The starting design is a nanobody that lies across helices and loops of a CZB domain-containing protein from Campylobacter.

Target sequence: MIKFSSNFTQLISNANSTSSHAKSIASEIFVSLAKLDHVAFKLNGYNEIIHATGKTLSDHLSCRLAKWIAGVGKERFSSGRAFGKLNLPHQKVHENINQAVALAHNENTGNELVQNQILDKCSNAEKASEDLFVIFKEMLDEKDPNIENKEEK

Starting design: EVQLVESGGGVVQPGRSLRLSCAASGFTFSNYAMHWVRQAPGKGLEWIGNINSYKLIFYNPSLKSLVTISRDDSTNTLYLQMNSLRAEDTAIYYCARERPDFNSGYHKGILDSWGKGTLVTVSS

Computed backbone of the complex, before any changes:
Amino acid sequence: MIKFSSNFTQLISNANSTSSHAKSIASEIFVSLAKLDHVAFKLNGYNEIIHATGKTLSDHLSCRLAKWIAGVGKERFSSGRAFGKLNLPHQKVHENINQAVALAHNENTGNELVQNQILDKCSNAEKASEDLFVIFKEMLDEKDPNIENKEEK
Amino acid sequence: EVQLVESGGGVVQPGRSLRLSCAASGFTFSNYAMHWVRQAPGKGLEWIGNINSYKLIFYNPSLKSLVTISRDDSTNTLYLQMNSLRAEDTAIYYCARERPDFNSGYHKGILDSWGKGTLVTVSS
Repeated sequence: MIKFSSNFTQLISNANSTSSHAKSIASEIFVSLAKLDHVAFKLNGYNEIIHATGKTLSDHLSCRLAKWIAGVGKERFSSGRAFGKLNLPHQKVHENINQAVALAHNENTGNELVQNQILDKCSNAEKASEDLFVIFKEMLDEKDPNIENKEEK
Repeated sequence: EVQLVESGGGVVQPGRSLRLSCAASGFTFSNYAMHWVRQAPGKGLEWIGNINSYKLIFYNPSLKSLVTISRDDSTNTLYLQMNSLRAEDTAIYYCARERPDFNSGYHKGILDSWGKGTLVTVSS
């Protein structure tokens, strides 16, 4: 009886640890999907800057990453400290890319001043994109069971 | 409920200017791209332009020199300034709200809410 209860408790503990690792892998997959949506947005923006086909880009409230933030991202990460940091750099990426696309659509891109304005907006967007990636890593670190084990020390 | 109410239309002489307004209610106006579209008698819809939530404006190239779009998010109002009006600018002018498309990085231009329109007649 006592030995069976101890062995069963150990089995449950092992099963919980395995479940925690699986959740960590799932979290990495969901964050990777969010990163892909973000990269796709930037690439679409740069394509419009180069080719000026007349397409306009979404704002930060109406894109695939926004849908992820309101759904899966919130469900899995909103209990952590880092998730709430996403909004500002996310907005900056969209706003600056939209500004660059508007310059490319509305102004003479053969004009050196216009070119420099476009490059400035792209630079601002890339800086904000770097901030986003830092926050995504922080979100993963907060959910990593190995970090939880390190905190016991 | 979403409501869009255009005003400022009427009869105006060629060469004059006119400013149209669109009063929005029932949604968070500042979060939406807003459009102006017109329909001349016996013709199809002609897109004039849009202004997005960042106040960036995209015009129909054929109308770019004739119109100015603006928005005032504090009063939930969309504006269309038209200058040097011509008889061919006679039309019903509509404001419309763009539906977000969360499945792409682009605006698809689906207009899910429309006003009733305001008639502008350019006649001597």

All structures and outcomes here are computed predictions, untested by experiment. Numbering runs sequentially along each chain and follows no antibody scheme.

The binder's CDR2 loop sets Y54, L56 and F58 against the target helix spanning H94 to N106. In its CDR3, G105 and H107 pair backbone to backbone with the target loop at S58 and T56, while Y106 reaches target N44 and E48. Each mutant is made from the running best, initially this design, and compared with it.

Problem: True or false: Y54H, L56W and Y106N together strengthen binding to the target.

Solution: False; predicted binding gets far weaker. Binder Y54 hydrogen-bonds to target H60, binder L56 rests on the helix, and binder Y106 hydrogen-bonds to target N44. The mutant cannot be placed reliably. Shrinking the tyrosines or enlarging the leucine could each spoil the fit.

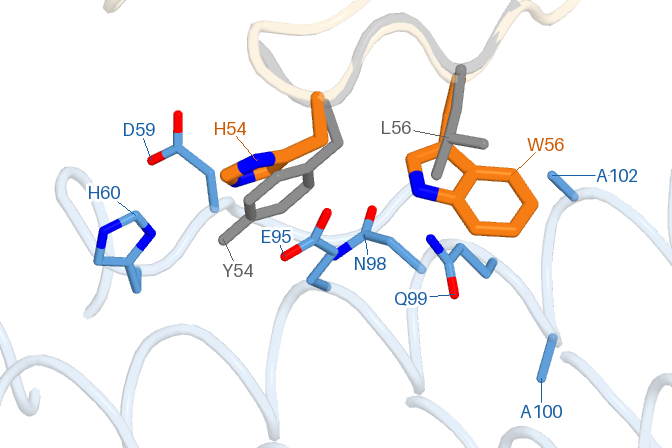
Y54H and L56W overlaid on the earlier pose, with old side chains gray, new ones orange, and target residues including H60, N98 and A102 blue. These views use one predicted model apiece and draw its polar contacts as dashes; the description keeps to bonds found in a majority of the models.

Problem: Can you tell whether combining N52Q, F58H and H107Q affects binding?

Solution: It seems to: modelled binding weakens sharply, leaving no dependable pose. Binder N52 hydrogen-bonds to target N98, binder F58 lies against target T56, A102 and H105, and binder H107 lines the target loop. A longer amide or a more polar ring may fit badly, but the effects cannot be separated.

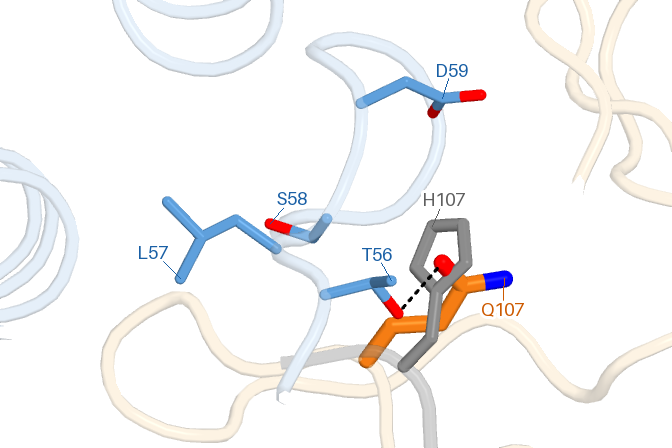
H107Q beside target T56, L57, S58 and D59.

Problem: Might the L56Y mutant be expected to bind more poorly?

Solution: Yes, much poorer binding is expected. The leucine nestles against target N98, Q99 and A102, whereas the mutant has no clear placement. A long, rigid ring probably fits this patch of helix less well than a compact, branched side chain.

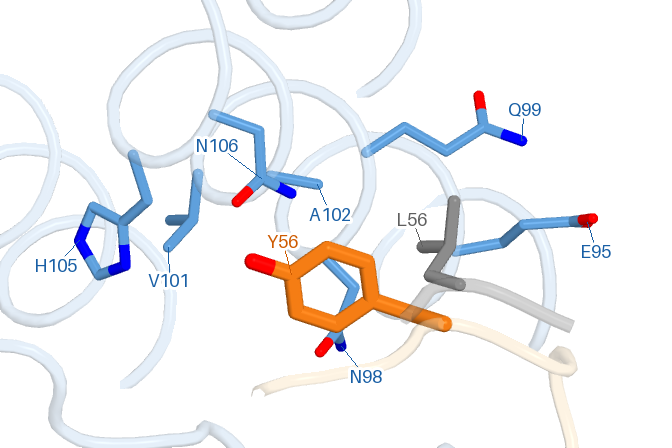
L56Y near target N98, Q99, A102 and H105.

Problem: True or false: L56A strengthens binding.

Solution: False; computed binding is far weaker and the pose uncertain. Alanine presumably leaves target N98, Q99 and A102 poorly covered. Taken with the tyrosine result, this suggests that the position needs roughly leucine's size and shape.

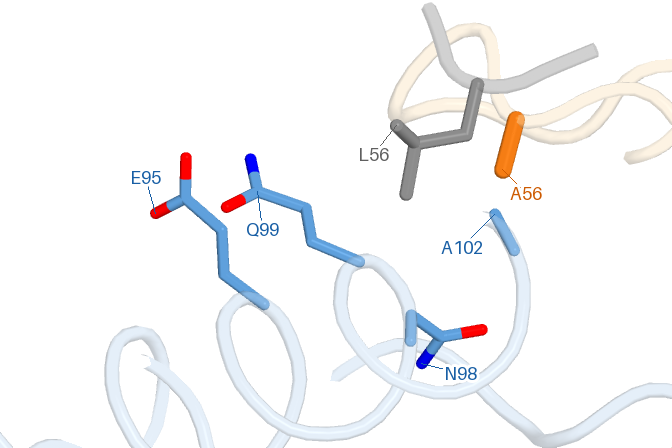
L56A facing target E95, N98, Q99 and A102.

Problem: Does Y54F affect how the binder binds the target?

Solution: It seems to: predicted binding weakens. Phenylalanine keeps the ring's contacts with target D59, H60, H94, E95 and N98, and also touches Q91. It lacks the hydroxyl, however, and the hydrogen bonds to the side chain and backbone of target H60 disappear. Packing alone apparently cannot replace them.

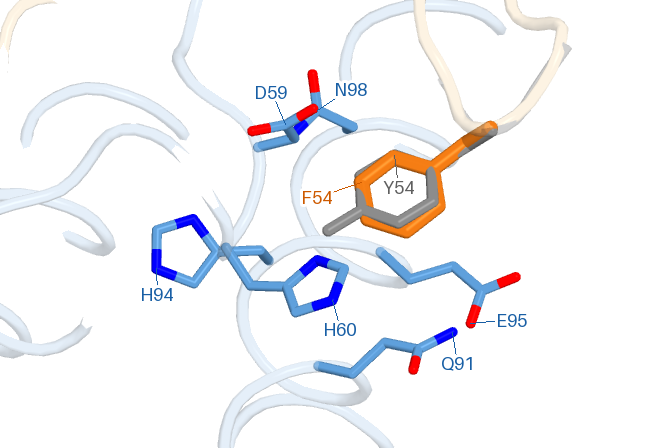
Y54F among target D59, H60, Q91 and H94.

Problem: Might Y54D be expected to weaken binding?

Solution: Yes, far poorer binding is expected, and no trustworthy pose emerges. Aspartate lacks both the ring and tyrosine's reach toward target H60. It would also bring negative charge near target D59 and E95, which may help explain why it costs more than phenylalanine.

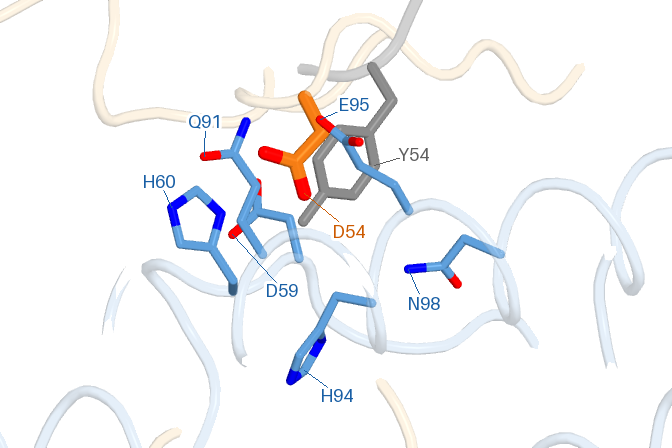
Y54D near target D59, H60 and E95.

Problem: True or false: S53K, P100N and G105V together improve binding.

Solution: False; predicted binding falls steeply. Binder S53 hydrogen-bonds to target D59, binder P100 touches target S62, and binder G105 pairs with target S58. Valine could crowd the close backbone approach that glycine allows, though the mutant's placement is unresolved and any of these mutations may contribute.

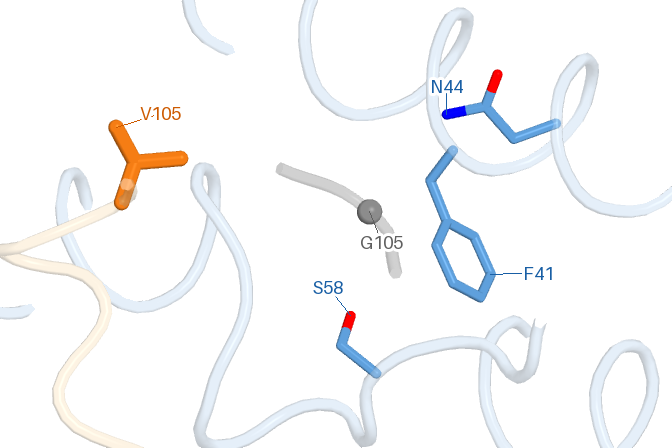
G105V overlaid on the earlier pose beside target F41, N44 and S58.

Problem: Can you tell whether H107S affects binding?

Solution: It seems to: modelled binding improves. Serine gives up histidine's contacts with target L57 and S58, but keeps the backbone pairing with T56 and adds a hydrogen bond to that threonine's side chain. The backbone of binder G105 also gains a bond to target S58. A smaller, hydroxyl-bearing residue may let the loops settle together. H107S joins the running best.

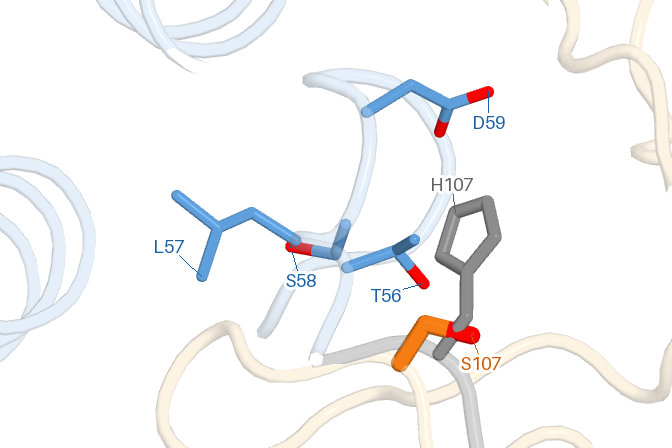
H107S alongside target T56, L57 and S58.

Problem: Might a mutant with Y54S, P100N and S107R bind more poorly?

Solution: Yes, it is expected to bind far more poorly, with no reliable pose. Binder P100 only grazes target S62, so likelier causes are losing the tyrosine at target H60 and putting bulky arginine where serine bonds to target T56. Neither change is isolated here.

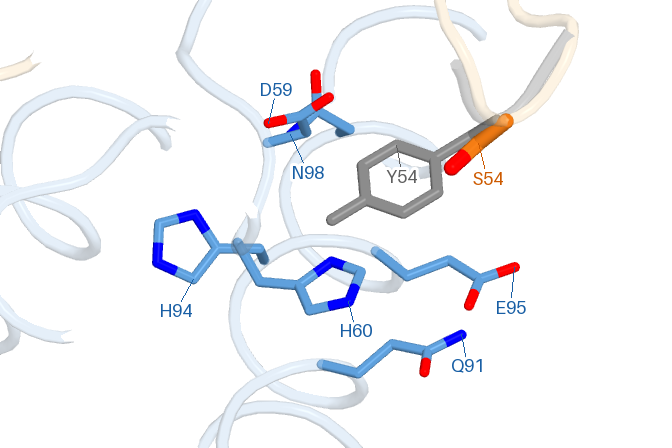
Y54S overlaid on the earlier pose near target H60, H94 and N98.

Problem: True or false: A33R with S53I strengthens binding.

Solution: True, predicted binding improves. Alanine makes no lasting contact, whereas arginine reaches far enough to hydrogen-bond to the backbone of target L57. Isoleucine trades serine's hydrogen bond to target D59 for packing against D59 and the nonpolar L61. Elsewhere, binder N52 loses its bond to target N98, binder G105 loses its added bond to target S58, and binder S107 stops packing against target T56. The gains apparently outweigh these losses, and both mutations are carried forward, with neither earning sole credit.

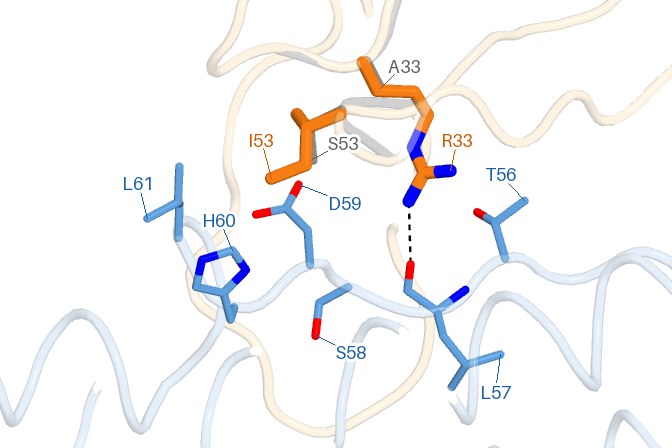
S53I and A33R along the target stretch from T56 to L61.

Problem: Do I57Q, N103L and S107T together affect binding?

Solution: They seem to: computed binding improves. Binder Q57 keeps the backbone hydrogen bond to target N106, and binder L103, like the asparagine, only brushes the target around S62 to R64. Binder T107 stays paired with target T56 and now leans on target S58, perhaps helped by its extra methyl group. New hydrogen bonds join binder K64 to the backbone of target H105, the backbones of binder F102 and target R64, and binder Y106 to target E48. The benefit may therefore be spread across the interface. All three mutations enter the running best.

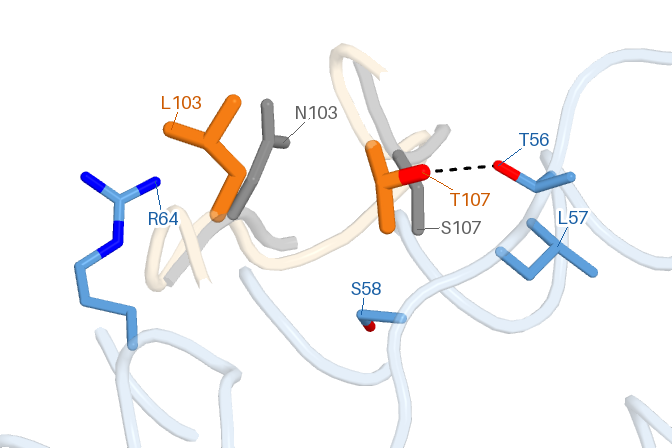
S107T and N103L with target T56, L57, S58 and R64.

Problem: Might N52L, I53Y and Q57Y together be expected to weaken binding?

Solution: Yes, a large loss is expected, and the pose becomes uncertain. Binder N52 hardly meets target N98, and binder Q57 bonds through its backbone, so their contacts explain little. Tyrosine may be too large where binder I53 meets target D59 and L61, but it is not tested alone.

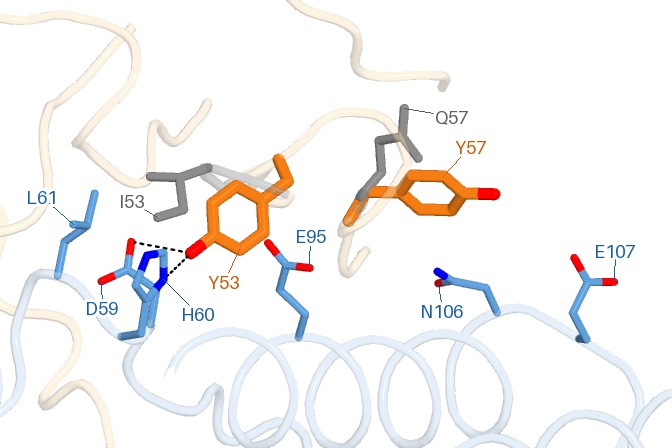
I53Y and Q57Y with target D59, L61, N106 and E107.

Problem: True or false: combining R33N, I53L and Y106P strengthens binding.

Solution: False; modelled binding is much weaker, with no settled placement. Binder Y106 hydrogen-bonds to target N44, N47 and E48, a role that proline's side chain cannot fill. Asparagine may also fall short of target L57, and leucine may sit differently against target L61.

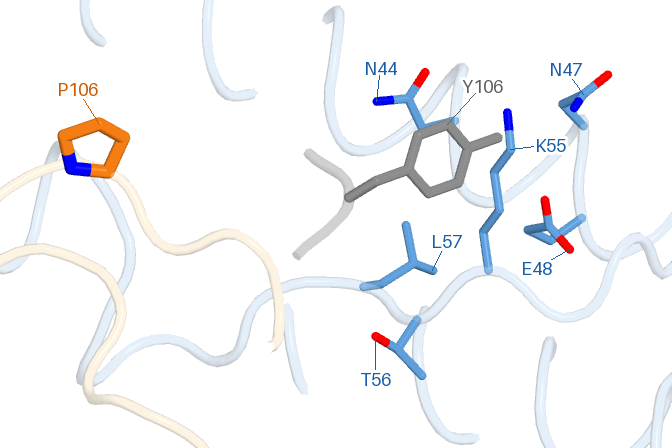
Y106P overlaid on the earlier pose near target N44, N47 and E48.

Problem: Can you tell whether L56H, F58L and Y106T together affect binding?

Solution: They seem to: predicted binding weakens greatly and no convincing pose remains. Binder L56 and F58 cover the target helix around A102, while binder Y106 spans target N44, E48, K55 and L57. More polar or smaller replacements plausibly erode both patches.

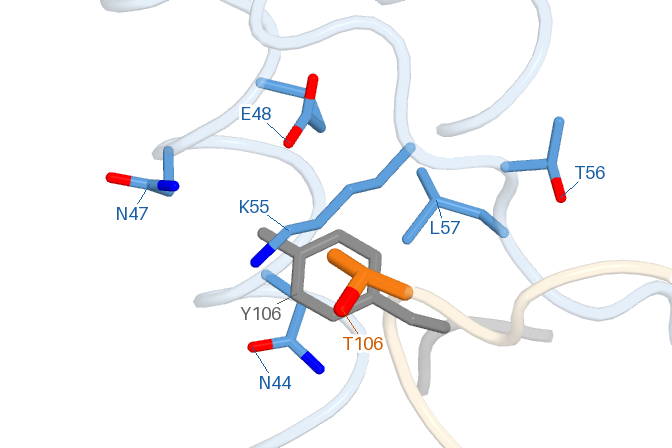
Y106T overlaid on the earlier pose near target N44, E48, K55 and L57.

Problem: Might the mutant with I53H and Y106Q bind more poorly?

Solution: Yes, much poorer binding is expected. Histidine puts a polar ring where isoleucine meets target L61. Glutamine can form hydrogen bonds but lacks tyrosine's broad face for target K55 and L57. With the pose unresolved, either change could be responsible.

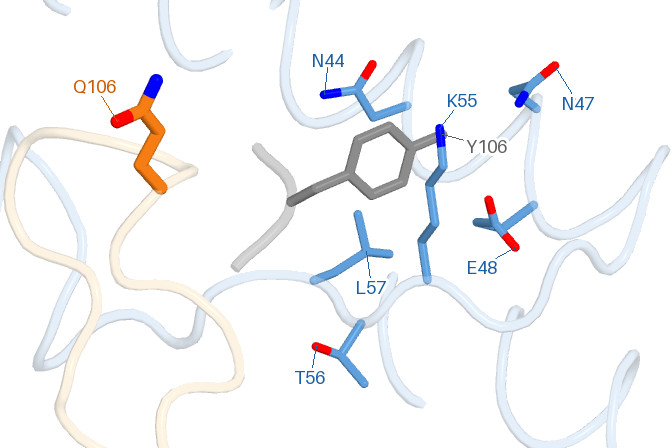
Y106Q overlaid on the earlier pose beside target N47, E48, K55 and L57.

Problem: True or false: Y54H, F102D and L103S together strengthen binding.

Solution: False; computed binding gets far weaker and the placement is unreliable. Histidine probably cannot reproduce tyrosine's bonds to target H60, and aspartate removes the ring lying against target S62, C63 and K67. Binder L103 makes only glancing contact, although its share of the loss is unknown.

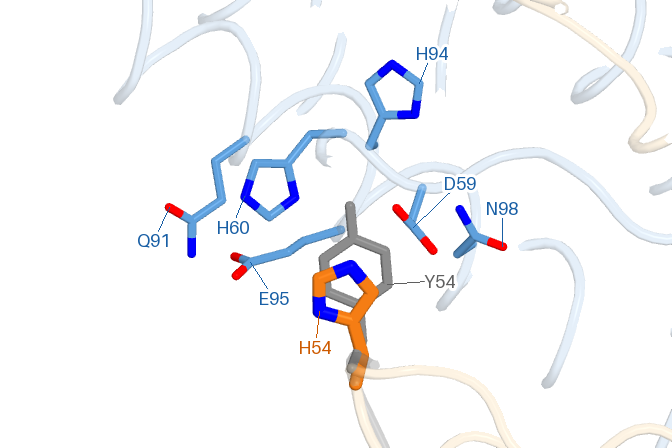
Y54H among target D59, H60, H94 and N98.

The overall best design carries A33R, S53I, I57Q, N103L and H107T. It has a confidently modelled interface and is predicted to bind far better than the start.

Final design: EVQLVESGGGVVQPGRSLRLSCAASGFTFSNYRMHWVRQAPGKGLEWIGNINIYKLQFYNPSLKSLVTISRDDSTNTLYLQMNSLRAEDTAIYYCARERPDFLSGYTKGILDSWGKGTLVTVSS

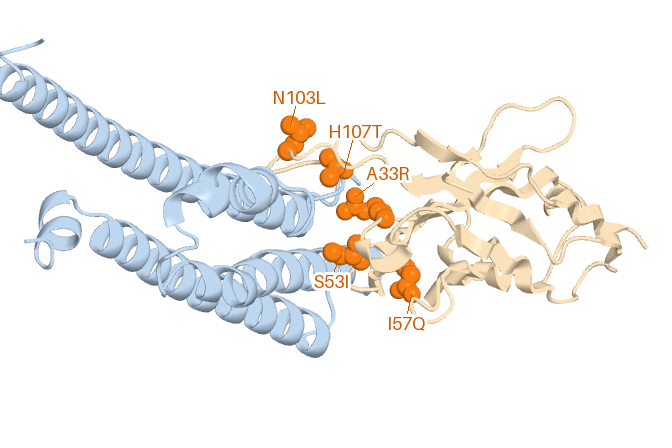
The final complex, with the target pale blue, the binder pale orange, and side chains that differ from the start as orange spheres.

Against this target, the predictions favor a binder that covers the helices and pairs with the loop backbone. In CDR2, the clearest preferences are tyrosine at 54, whose ring packs while its hydroxyl bonds to target H60, and medium-sized, nonpolar leucine at 56. In CDR3, they favor a small hydroxyl-bearing residue at 107, beside target T56 and S58.

Contacts and combined mutations give less direct support to a long hydrogen-bond donor at binder position 33, a branched nonpolar residue at 53, phenylalanines at 58 and 102, glycine at 105 and tyrosine at 106. Binder S104 adds a hydrogen bond to target D37, and the binder's framework K64 bonds to the backbone of target H105 and N106. The predictions argue against removing the hydroxyl or ring at binder position 54, making 56 much larger or smaller and, more tentatively, stripping the other interface aromatics or crowding the paired backbones at 105 and 107.